# Changing an antibody's contacts with a monooxygenase

The binder, an antibody Fv, covered a largely helical patch on a monooxygenase from Hyphomicrobiales. Alanines, a proline and a phenylalanine gave this surface a nonpolar middle, with charged side chains around it. All structures and binding effects here were computed, not measured, and may be mistaken.

Target sequence: MTTLLQFDFAFDGPWGKDLEPACRELADDIAAQPGLIWKLWGENPVARRSSGVYLFETPEAAEAYIAKHTPRLAAFGVADPGLSRFTLNLPLSRATRAPL

Starting design: VH: QVQLTESGPGLVAPSQSLSITCTVSGFSLTSKAVHWVRQPPGKGLEWLVVIYTKGKKVYNSALKSRLSISKDNSKSQVFLKMNSLQTDDTAMYYCARRGWLDYWGQGTTLTVSS VL: DIELTQSPATLSVTPGDSVSLSCRASQSVLNFLHWYQQKSHESPRLLIKYTSTLESGIPSRFSGSGSGTDFTLSINSVETEDFGMYFCQQAEDWIYTFGGGTKLEIK

Predicted starting complex, target first:
Amino acid sequence: MTTLLQFDFAFDGPWGKDLEPACRELADDIAAQPGLIWKLWGENPVARRSSGVYLFETPEAAEAYIAKHTPRLAAFGVADPGLSRFTLNLPLSRATRAPL
Amino acid sequence: QVQLTESGPGLVAPSQSLSITCTVSGFSLTSKAVHWVRQPPGKGLEWLVVIYTKGKKVYNSALKSRLSISKDNSKSQVFLKMNSLQTDDTAMYYCARRGWLDYWGQGTTLTVSS
Amino acid sequence: DIELTQSPATLSVTPGDSVSLSCRASQSVLNFLHWYQQKSHESPRLLIKYTSTLESGIPSRFSGSGSGTDFTLSINSVETEDFGMYFCQQAEDWIYTFGGGTKLEIK
């Protein structure tokens, strides 16, 4: 079952262009993650929050990623990120033009 | 300004327990993780343990059966306990903050000797 | 646990020389690699975080490079204050590890 995964957490920066060089290698590793379809990188510098929204082919692929990624977040100071897992509603997602 | 200060017993007999305290100021234990690191005389650094802001703990694999960590957020204190001390536990013990250890205390020396 | 191997164990140099210190990881740590300096009788001091980001207050003669398993700390034109121990540390996994250190000493 296609799985939607979301991390959401307090984050002190860097932001935007300053974040990209610091996370380039991490982003390349995530892009090569087995079963990942895509990731959206969200940030809110005003509220000082960051988010990652992921689409995975299977819940097993999402769980493997969670186990691999949570110590990386802890290294950035985020040891207990908000984490939500969803099964994707394919008909509704397609009706609203989700990139599947 | 950020400070960390370690305090401990100095000298302990073999087989007894270590209890040391890290007192922090200039930041909250609800916002930053604190690590313990030790250094035997003339040797390198050995990471021991971390306690994260909401209480998750991660221990050095080789030492986890003998280590415990706790904190009191309101007192700005982190507590390290190590059981069954041996002479090779003699070291300088440091606390440091964050995952990239940007601030360190001055360290407190533990000597394990008869 | 991820093992970090630093080489050489000791570097003997004259002030003004440029040097490179190596840190090698037993598996990829991406860029989750930090460098510390420890002078005699002092606590360690963060020099570089995330492979190449210089910590505030650290002289620009220090730089870091590498990725994955192979990392280098470079010091351009060593000054007398730079002598001491240098440690690498990985934070890619839950359990952190340090390298064994490189001693930078005066020739």
């Amino acid at each position: 079952m296609t799985t939607l995964l979301q991390f959401d957490f307090a984050f002190d920066g860097p932001w935007g262009k300053d974040l990209e060089p610091a996370c380039r290698e991490l982003a390349d590793d995530i892009a090569a993650q087995p079963g990942l379809i895509w990731k959206l990188w969200g940030e809110n510098p005003v509220a000082r929050r960051s988010s990652g929204v992921y689409l995975f082919e299977t819940p097993e692929a999402a769980e493997a990623y969670i186990a691999k990624h949570t110590p990386r977040l802890a290294a950035f100071g985020v040891a207990d990120p908000g984490l939500s897992r969803f099964t994707l509603n394919l008909p509704l997602s397609r009706a609203t033009r989700a990139p599947l | 300004q950020v400070q960390l200060t370690e305090s401990g017993p100095g000298l302990v007999a073999p087989s007894q327990s270590l209890s040391i305290t890290c007192t922090v100021s200039g930041f909250s234990l609800t916002s930053k993780a604190v690590h313990w690191v030790r250094q035997p005389p003339g040797k390198g650094l050995e990471w021991l343990v971390v306690i994260y802001t909401k209480g998750k703990k991660v221990y050095n694999s080789a030492l986890k059966s003998r280590l415990s960590i706790s904190k009191d957020n309101s007192k700005s204190q982190v507590f390290l306990k190590m059981n069954s001390l041996q002479t090779d536990d003699t070291a300088m013990y440091y606390c440091a903050r964050r995952g990239w250890l940007d601030y360190w205390g001055q360290g407190t020396t533990l000597t394990v000797s008869s | 646990d991820i093992e970090l191997t630093q080489s050489p164990a000791t570097l003997s140099v004259t002030p003004g020389d440029s040097v490179s210190l190596s840190c090698r990881a037993s598996q990829s740590v991406l860029n989750f690699l930090h460098w510390y300096q420890q002078k005699s009788h002092e606590s360690p001091r963060l020099l570089i975080k995330y492979t190449s980001t210089l910590e505030s207050g650290i002289p620009s003669r220090f730089s870091g490079s590498g990725s994955g398993t192979d990392f280098t700390l470079s010091i351009n034109s060593v000054e007398t204050e730079d002598f001491g121990m240098y440690f690498c540390q990985q934070a890619e996994d839950w359990i952190y590890t340090f390298g064994g250190g490189t001693k930078l000493e005066i020739k």

H: and L: mark the antibody's heavy and light chains, and residues without a prefix belong to the target. Numbering runs sequentially along each chain rather than following an antibody scheme. Each round was compared with the parent sequence, the best design up to that point.

## Round 1: isoleucine in place of L:Glu92

Predicted affinity for the isoleucine variant went up, and it became the parent sequence. In CDR-L3, glutamate had formed a salt bridge with Arg72, whereas isoleucine packed against that residue. Arginine has a long aliphatic stem, and covering it may have been worth more than pairing charges that water also stabilizes.

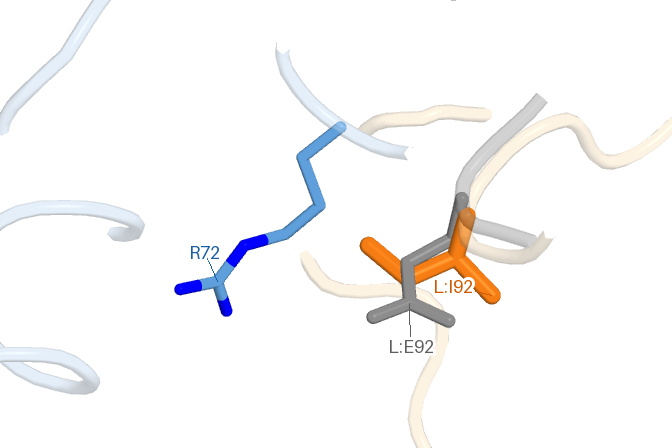
Isoleucine in place of L:Glu92 beside Arg72, with the old side chain gray, the new one orange and target residues blue. These views use one predicted model apiece and draw its polar contacts as dashes; the discussion ignores those that don't recur across predictions.

## Round 2: phenylalanine in place of H:Tyr52

The takeaway for this phenylalanine was that predicted binding deteriorated sharply. The CDR-H2 tyrosine had rested on Ala74 and Ala79, but the variant could not be placed reliably. Only a hydroxyl was removed, and the tyrosine's contacts did not explain why it mattered.

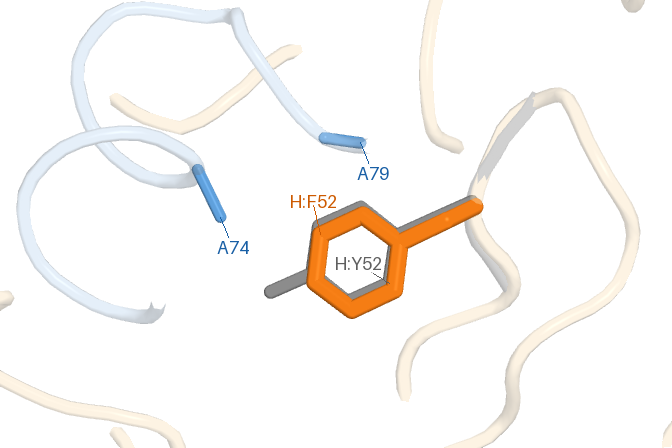
Phenylalanine in place of H:Tyr52, laid onto the earlier pose near Ala74 and Ala79.

## Round 3: aspartate in place of L:Tyr96

Incorporating aspartate was predicted to reduce affinity. The CDR-L3 tyrosine had only grazed Ala75, and aspartate made no lasting target contact. The ring may have supported neighboring loops in a way that a small, charged group could not.

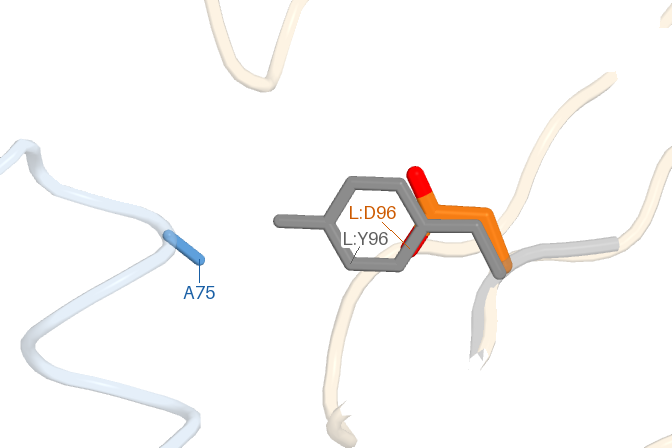
Aspartate in place of L:Tyr96, near Ala75.

## Round 4: phenylalanine in place of L:Tyr50

Predicted affinity for this variant rose, and the change was carried forward. The CDR-L2 tyrosine had packed against Phe76 and hydrogen-bonded to the backbone of Ala75. Phenylalanine kept the packing without the bond. A hydroxyl must shed water to enter an interface, and this bond perhaps did not repay that cost.

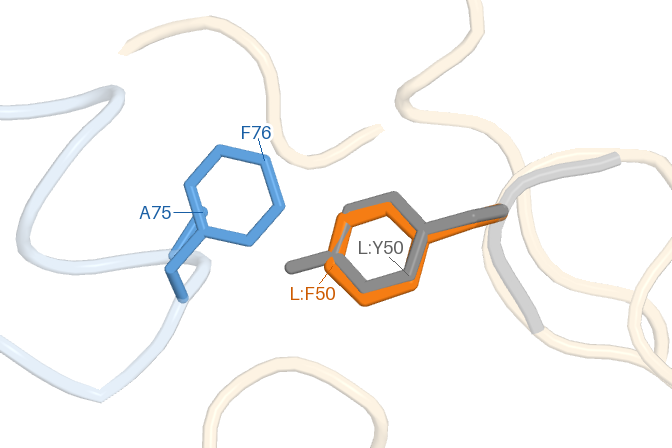
Phenylalanine in place of L:Tyr50, with Ala75 and Phe76.

## Round 5: glutamate in place of L:Leu30, lysine in place of L:Asn31

The takeaway for this CDR-L1 pair was that predicted binding deteriorated greatly. Leucine had lain against Glu25, Leu26 and Asp29, while asparagine hydrogen-bonded to the backbone of Ala22. The variant had no dependable pose. Glutamate might have been repelled by the two acidic residues, but the changes were not tested separately.

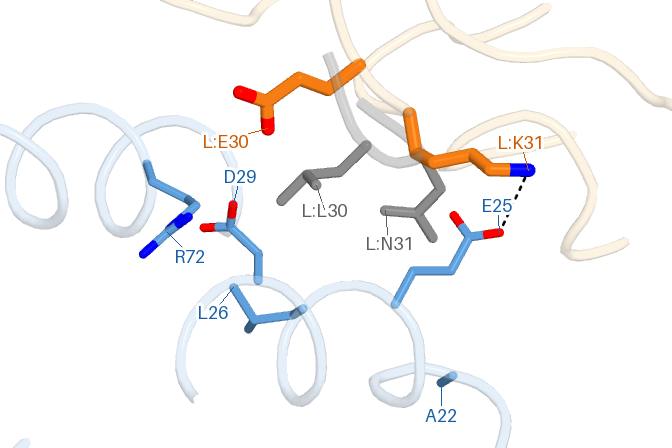
Glutamate in place of L:Leu30 and lysine in place of L:Asn31, near Ala22, Glu25, Leu26 and Asp29.

## Round 6: proline in place of H:Tyr52, glutamate in place of L:Ile92

Incorporating both was predicted to reduce affinity severely. Tyrosine had covered Ala74 and Ala79, and isoleucine had covered Arg72; afterward the pose was uncertain. Proline removed a ring and constrained the backbone, while glutamate undid round 1. Either could have contributed.

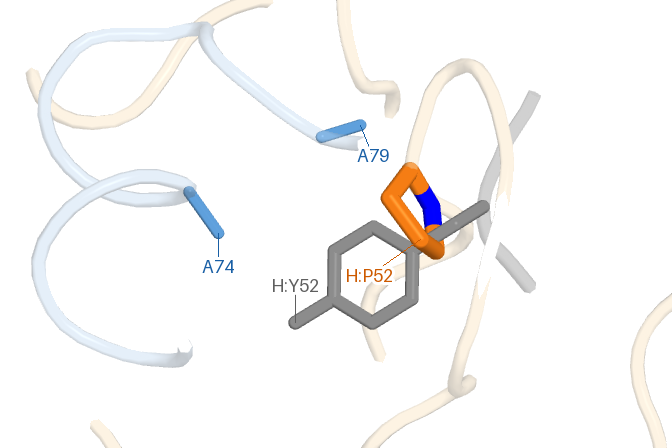
Proline in place of H:Tyr52, near Ala74 and Ala79.

## Round 7: tyrosine in place of L:Trp94

Predicted affinity for the tyrosine variant fell steeply. The CDR-L3 tryptophan had spanned Thr70, Pro71 and Ala74, but tyrosine reached only the first two. Elsewhere, L:Leu30 lost its packing against Glu25, and L:Ser67 gained a hydrogen bond to that residue. The smaller ring probably covered this stretch of helix less well.

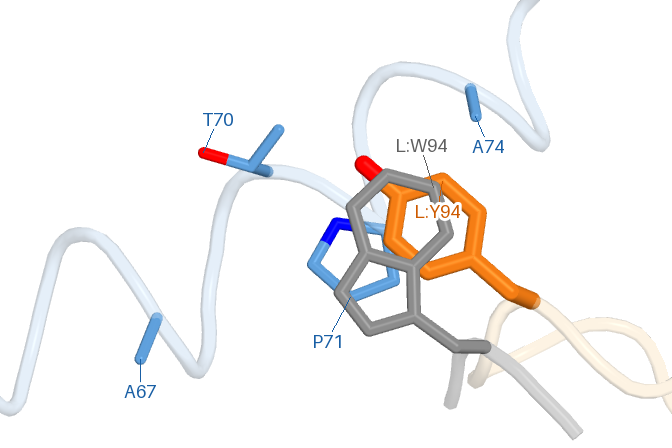
Tyrosine in place of L:Trp94, with Thr70, Pro71 and Ala74.

## Round 8: threonine in place of L:Asp93

The takeaway for threonine was that predicted binding held about steady, so the parent sequence stayed. Both side chains merely brushed Pro71, suggesting that this CDR-L3 position did not need its charge.

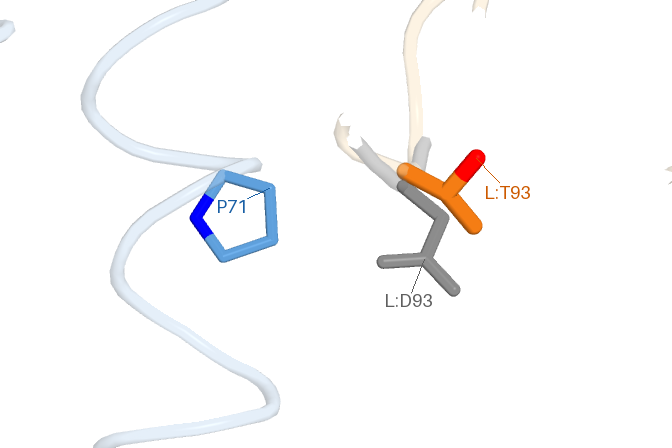
Threonine in place of L:Asp93, near Pro71.

## Round 9: phenylalanine in place of L:Asp93

Incorporating phenylalanine here was predicted to reduce affinity markedly. Like aspartate, it hardly met Pro71, so the contacts offered no explanation. Since threonine was tolerated, a bulky hydrophobic ring may have disturbed the loop.

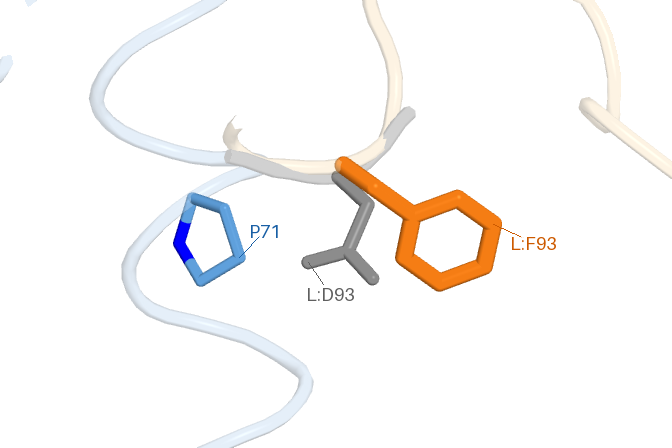
Phenylalanine in place of L:Asp93, near Pro71.

## Round 10: glutamate in place of H:Leu101, phenylalanine in place of L:Leu33

Predicted affinity for the double variant went up, and both changes entered the parent sequence. Neither position, in CDR-H3 and CDR-L1 respectively, held a steady target contact before or after. However, H:Lys32 gained a salt bridge with Asp12, H:Thr53 met Ala79, and H:Trp100 reached Pro14, while L:Trp94 left Ala74. The pair probably acted indirectly by adjusting the loops, and neither change could be credited alone.

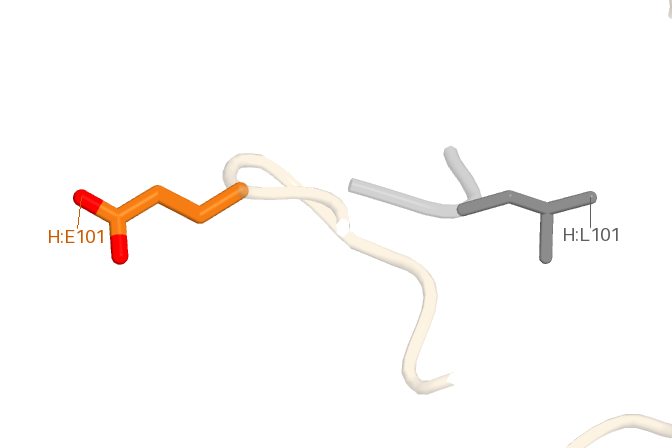
Glutamate in place of H:Leu101, with the old binder laid onto the new pose and no target residue close enough to draw.

## Round 11: histidine in place of H:Lys32

The takeaway for histidine was that predicted binding barely moved, and lysine was retained. The salt bridge from CDR-H1 to Asp12 dwindled to a glancing contact, while H:Trp100 gained a backbone-to-backbone hydrogen bond with Phe76. Either the bridge contributed little or the new bond compensated.

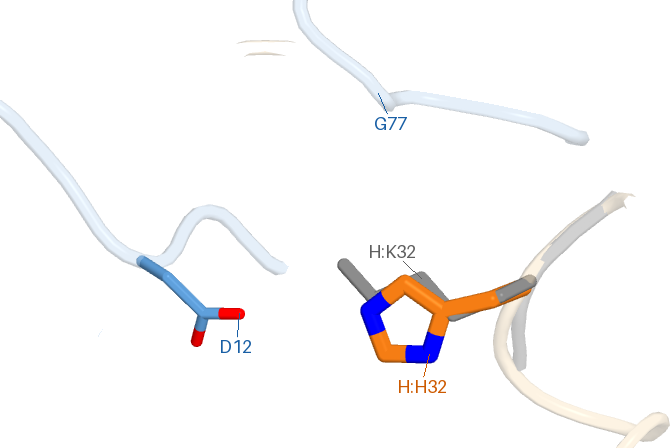
Histidine in place of H:Lys32, with Asp12 and Gly77.

## Round 12: phenylalanine in place of L:Leu30, tryptophan in place of L:Phe50

Incorporating these larger side chains was predicted to reduce affinity drastically. In the parent sequence, leucine now lay against Asp29, and phenylalanine against Ala22, Ala75 and Phe76. No trustworthy pose emerged for the variant. Crowding at either position was a plausible cause.

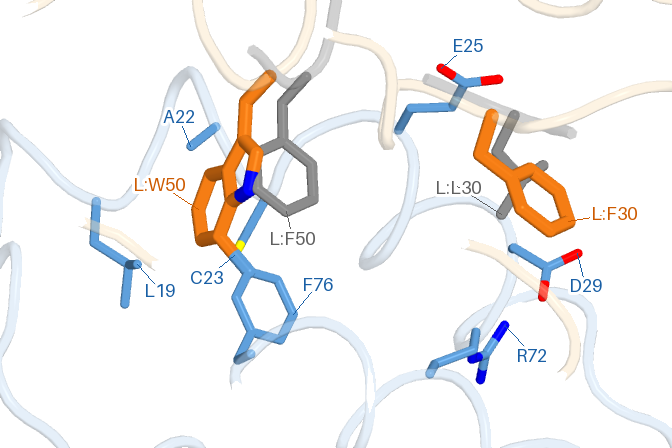
Phenylalanine in place of L:Leu30 and tryptophan in place of L:Phe50, near Ala22, Glu25, Asp29 and Phe76.

## Round 13: asparagine in place of H:Gly99

Predicted affinity for the asparagine variant dropped sharply. The CDR-H3 glycine had skimmed Ala75, Phe76 and Gly77, and asparagine skimmed only the last two. So small a difference explained little. Glycine may have allowed a close approach or a backbone shape that a side chain hindered.

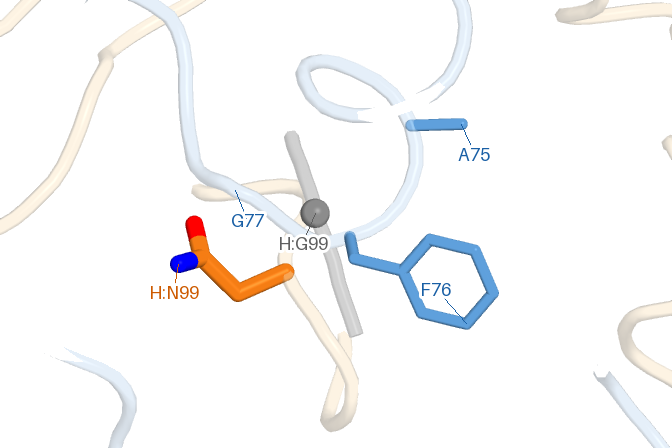
Asparagine in place of H:Gly99, with Ala75, Phe76 and Gly77.

## Round 14: tyrosine in place of L:Phe50, isoleucine in place of L:Thr53

The takeaway for this CDR-L2 pair was that predicted binding deteriorated badly. Tyrosine kept phenylalanine's packing against Ala22 and Phe76 but lost Ala75. Isoleucine reached Pro21 and Ala22, where threonine had made no stable contact. The added contacts were evidently not enough, though this round alone could not say which change was costly.

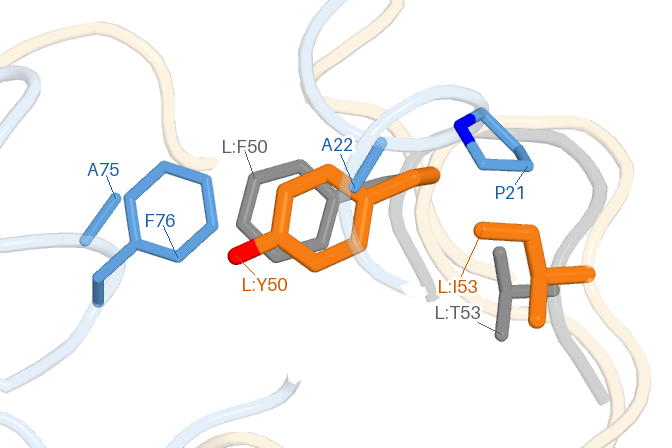
Tyrosine in place of L:Phe50 and isoleucine in place of L:Thr53, with Pro21, Ala22, Ala75 and Phe76.

## Round 15: tyrosine in place of L:Phe50

Incorporating tyrosine alone was predicted to reduce affinity greatly. It still lay against Ala22 and Phe76, but exchanged packing on Ala75 for a hydrogen bond to its backbone. The hydroxyl was thus enough for a loss like that of round 14. As in round 4, this nonpolar site seemed to prefer a plain ring.

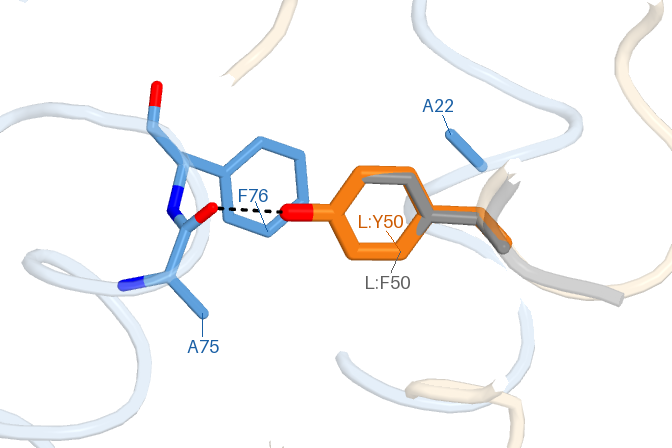
Tyrosine in place of L:Phe50, with Ala22, Ala75 and Phe76.

## Round 16: leucine in place of L:Trp94

Predicted affinity for the leucine variant went down. Tryptophan had covered Thr70 and Pro71, whereas leucine held only Pro71, although L:Asn31 gained a backbone hydrogen bond to Glu25. Together with round 7, this suggested that the site favored tryptophan's broad face.

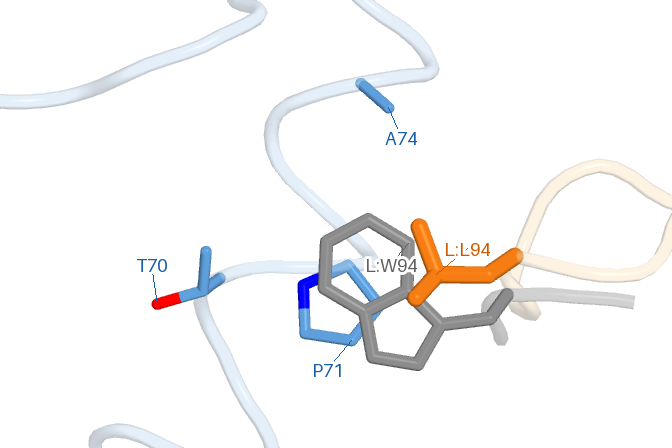
Leucine in place of L:Trp94, with Thr70, Pro71 and Ala74.

## What this target wants from a binder

The best design came from round 10 and carried L:Ile92, L:Phe50, H:Glu101 and L:Phe33. It was predicted to bind far better than the starting design, with a confidently modelled interface.

Final design: VH: QVQLTESGPGLVAPSQSLSITCTVSGFSLTSKAVHWVRQPPGKGLEWLVVIYTKGKKVYNSALKSRLSISKDNSKSQVFLKMNSLQTDDTAMYYCARRGWEDYWGQGTTLTVSS VL: DIELTQSPATLSVTPGDSVSLSCRASQSVLNFFHWYQQKSHESPRLLIKFTSTLESGIPSRFSGSGSGTDFTLSINSVETEDFGMYFCQQAIDWIYTFGGGTKLEIK

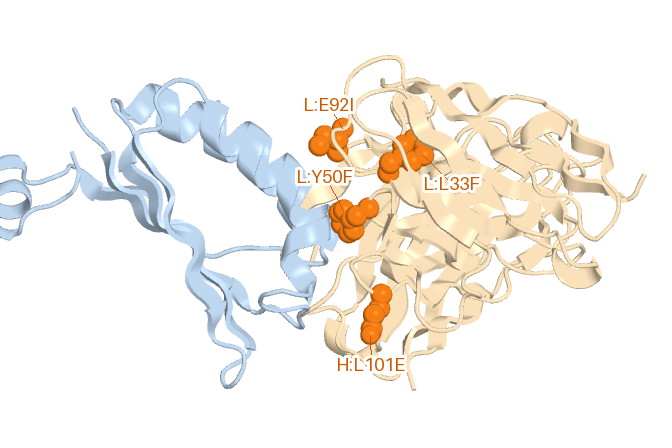
The final complex, with the target pale blue, the binder pale orange and side chains that differ from the start as orange spheres.

The predictions favored an aromatic core around Phe76, formed by L:Phe50 and the untested L:Phe32 and H:Trp100. Around it, they favored nonpolar L:Ile92 against Arg72, broad L:Trp94 over Thr70 and Pro71, and H:Tyr52, hydroxyl included, over Ala74 and Ala79. They also favored glycine at H:99, tyrosine at L:96, a small polar residue at L:93, and H:Glu101 together with L:Phe33.

At the rim, L:Leu30 met Asp29, L:Asn31 and L:Ser67 hydrogen-bonded to Ala22 and Glu25 respectively, and H:Thr53 and H:Lys54 engaged Asp80. The salt bridge from H:Lys32 to Asp12 appeared replaceable.

The predictions argued against a hydroxyl at L:50, a bulky ring at L:93, a smaller side chain at L:94 and, from paired changes only, replacing L:Leu30. Overall, they favored well-fitted nonpolar packing over simply adding hydrogen bonds or salt bridges.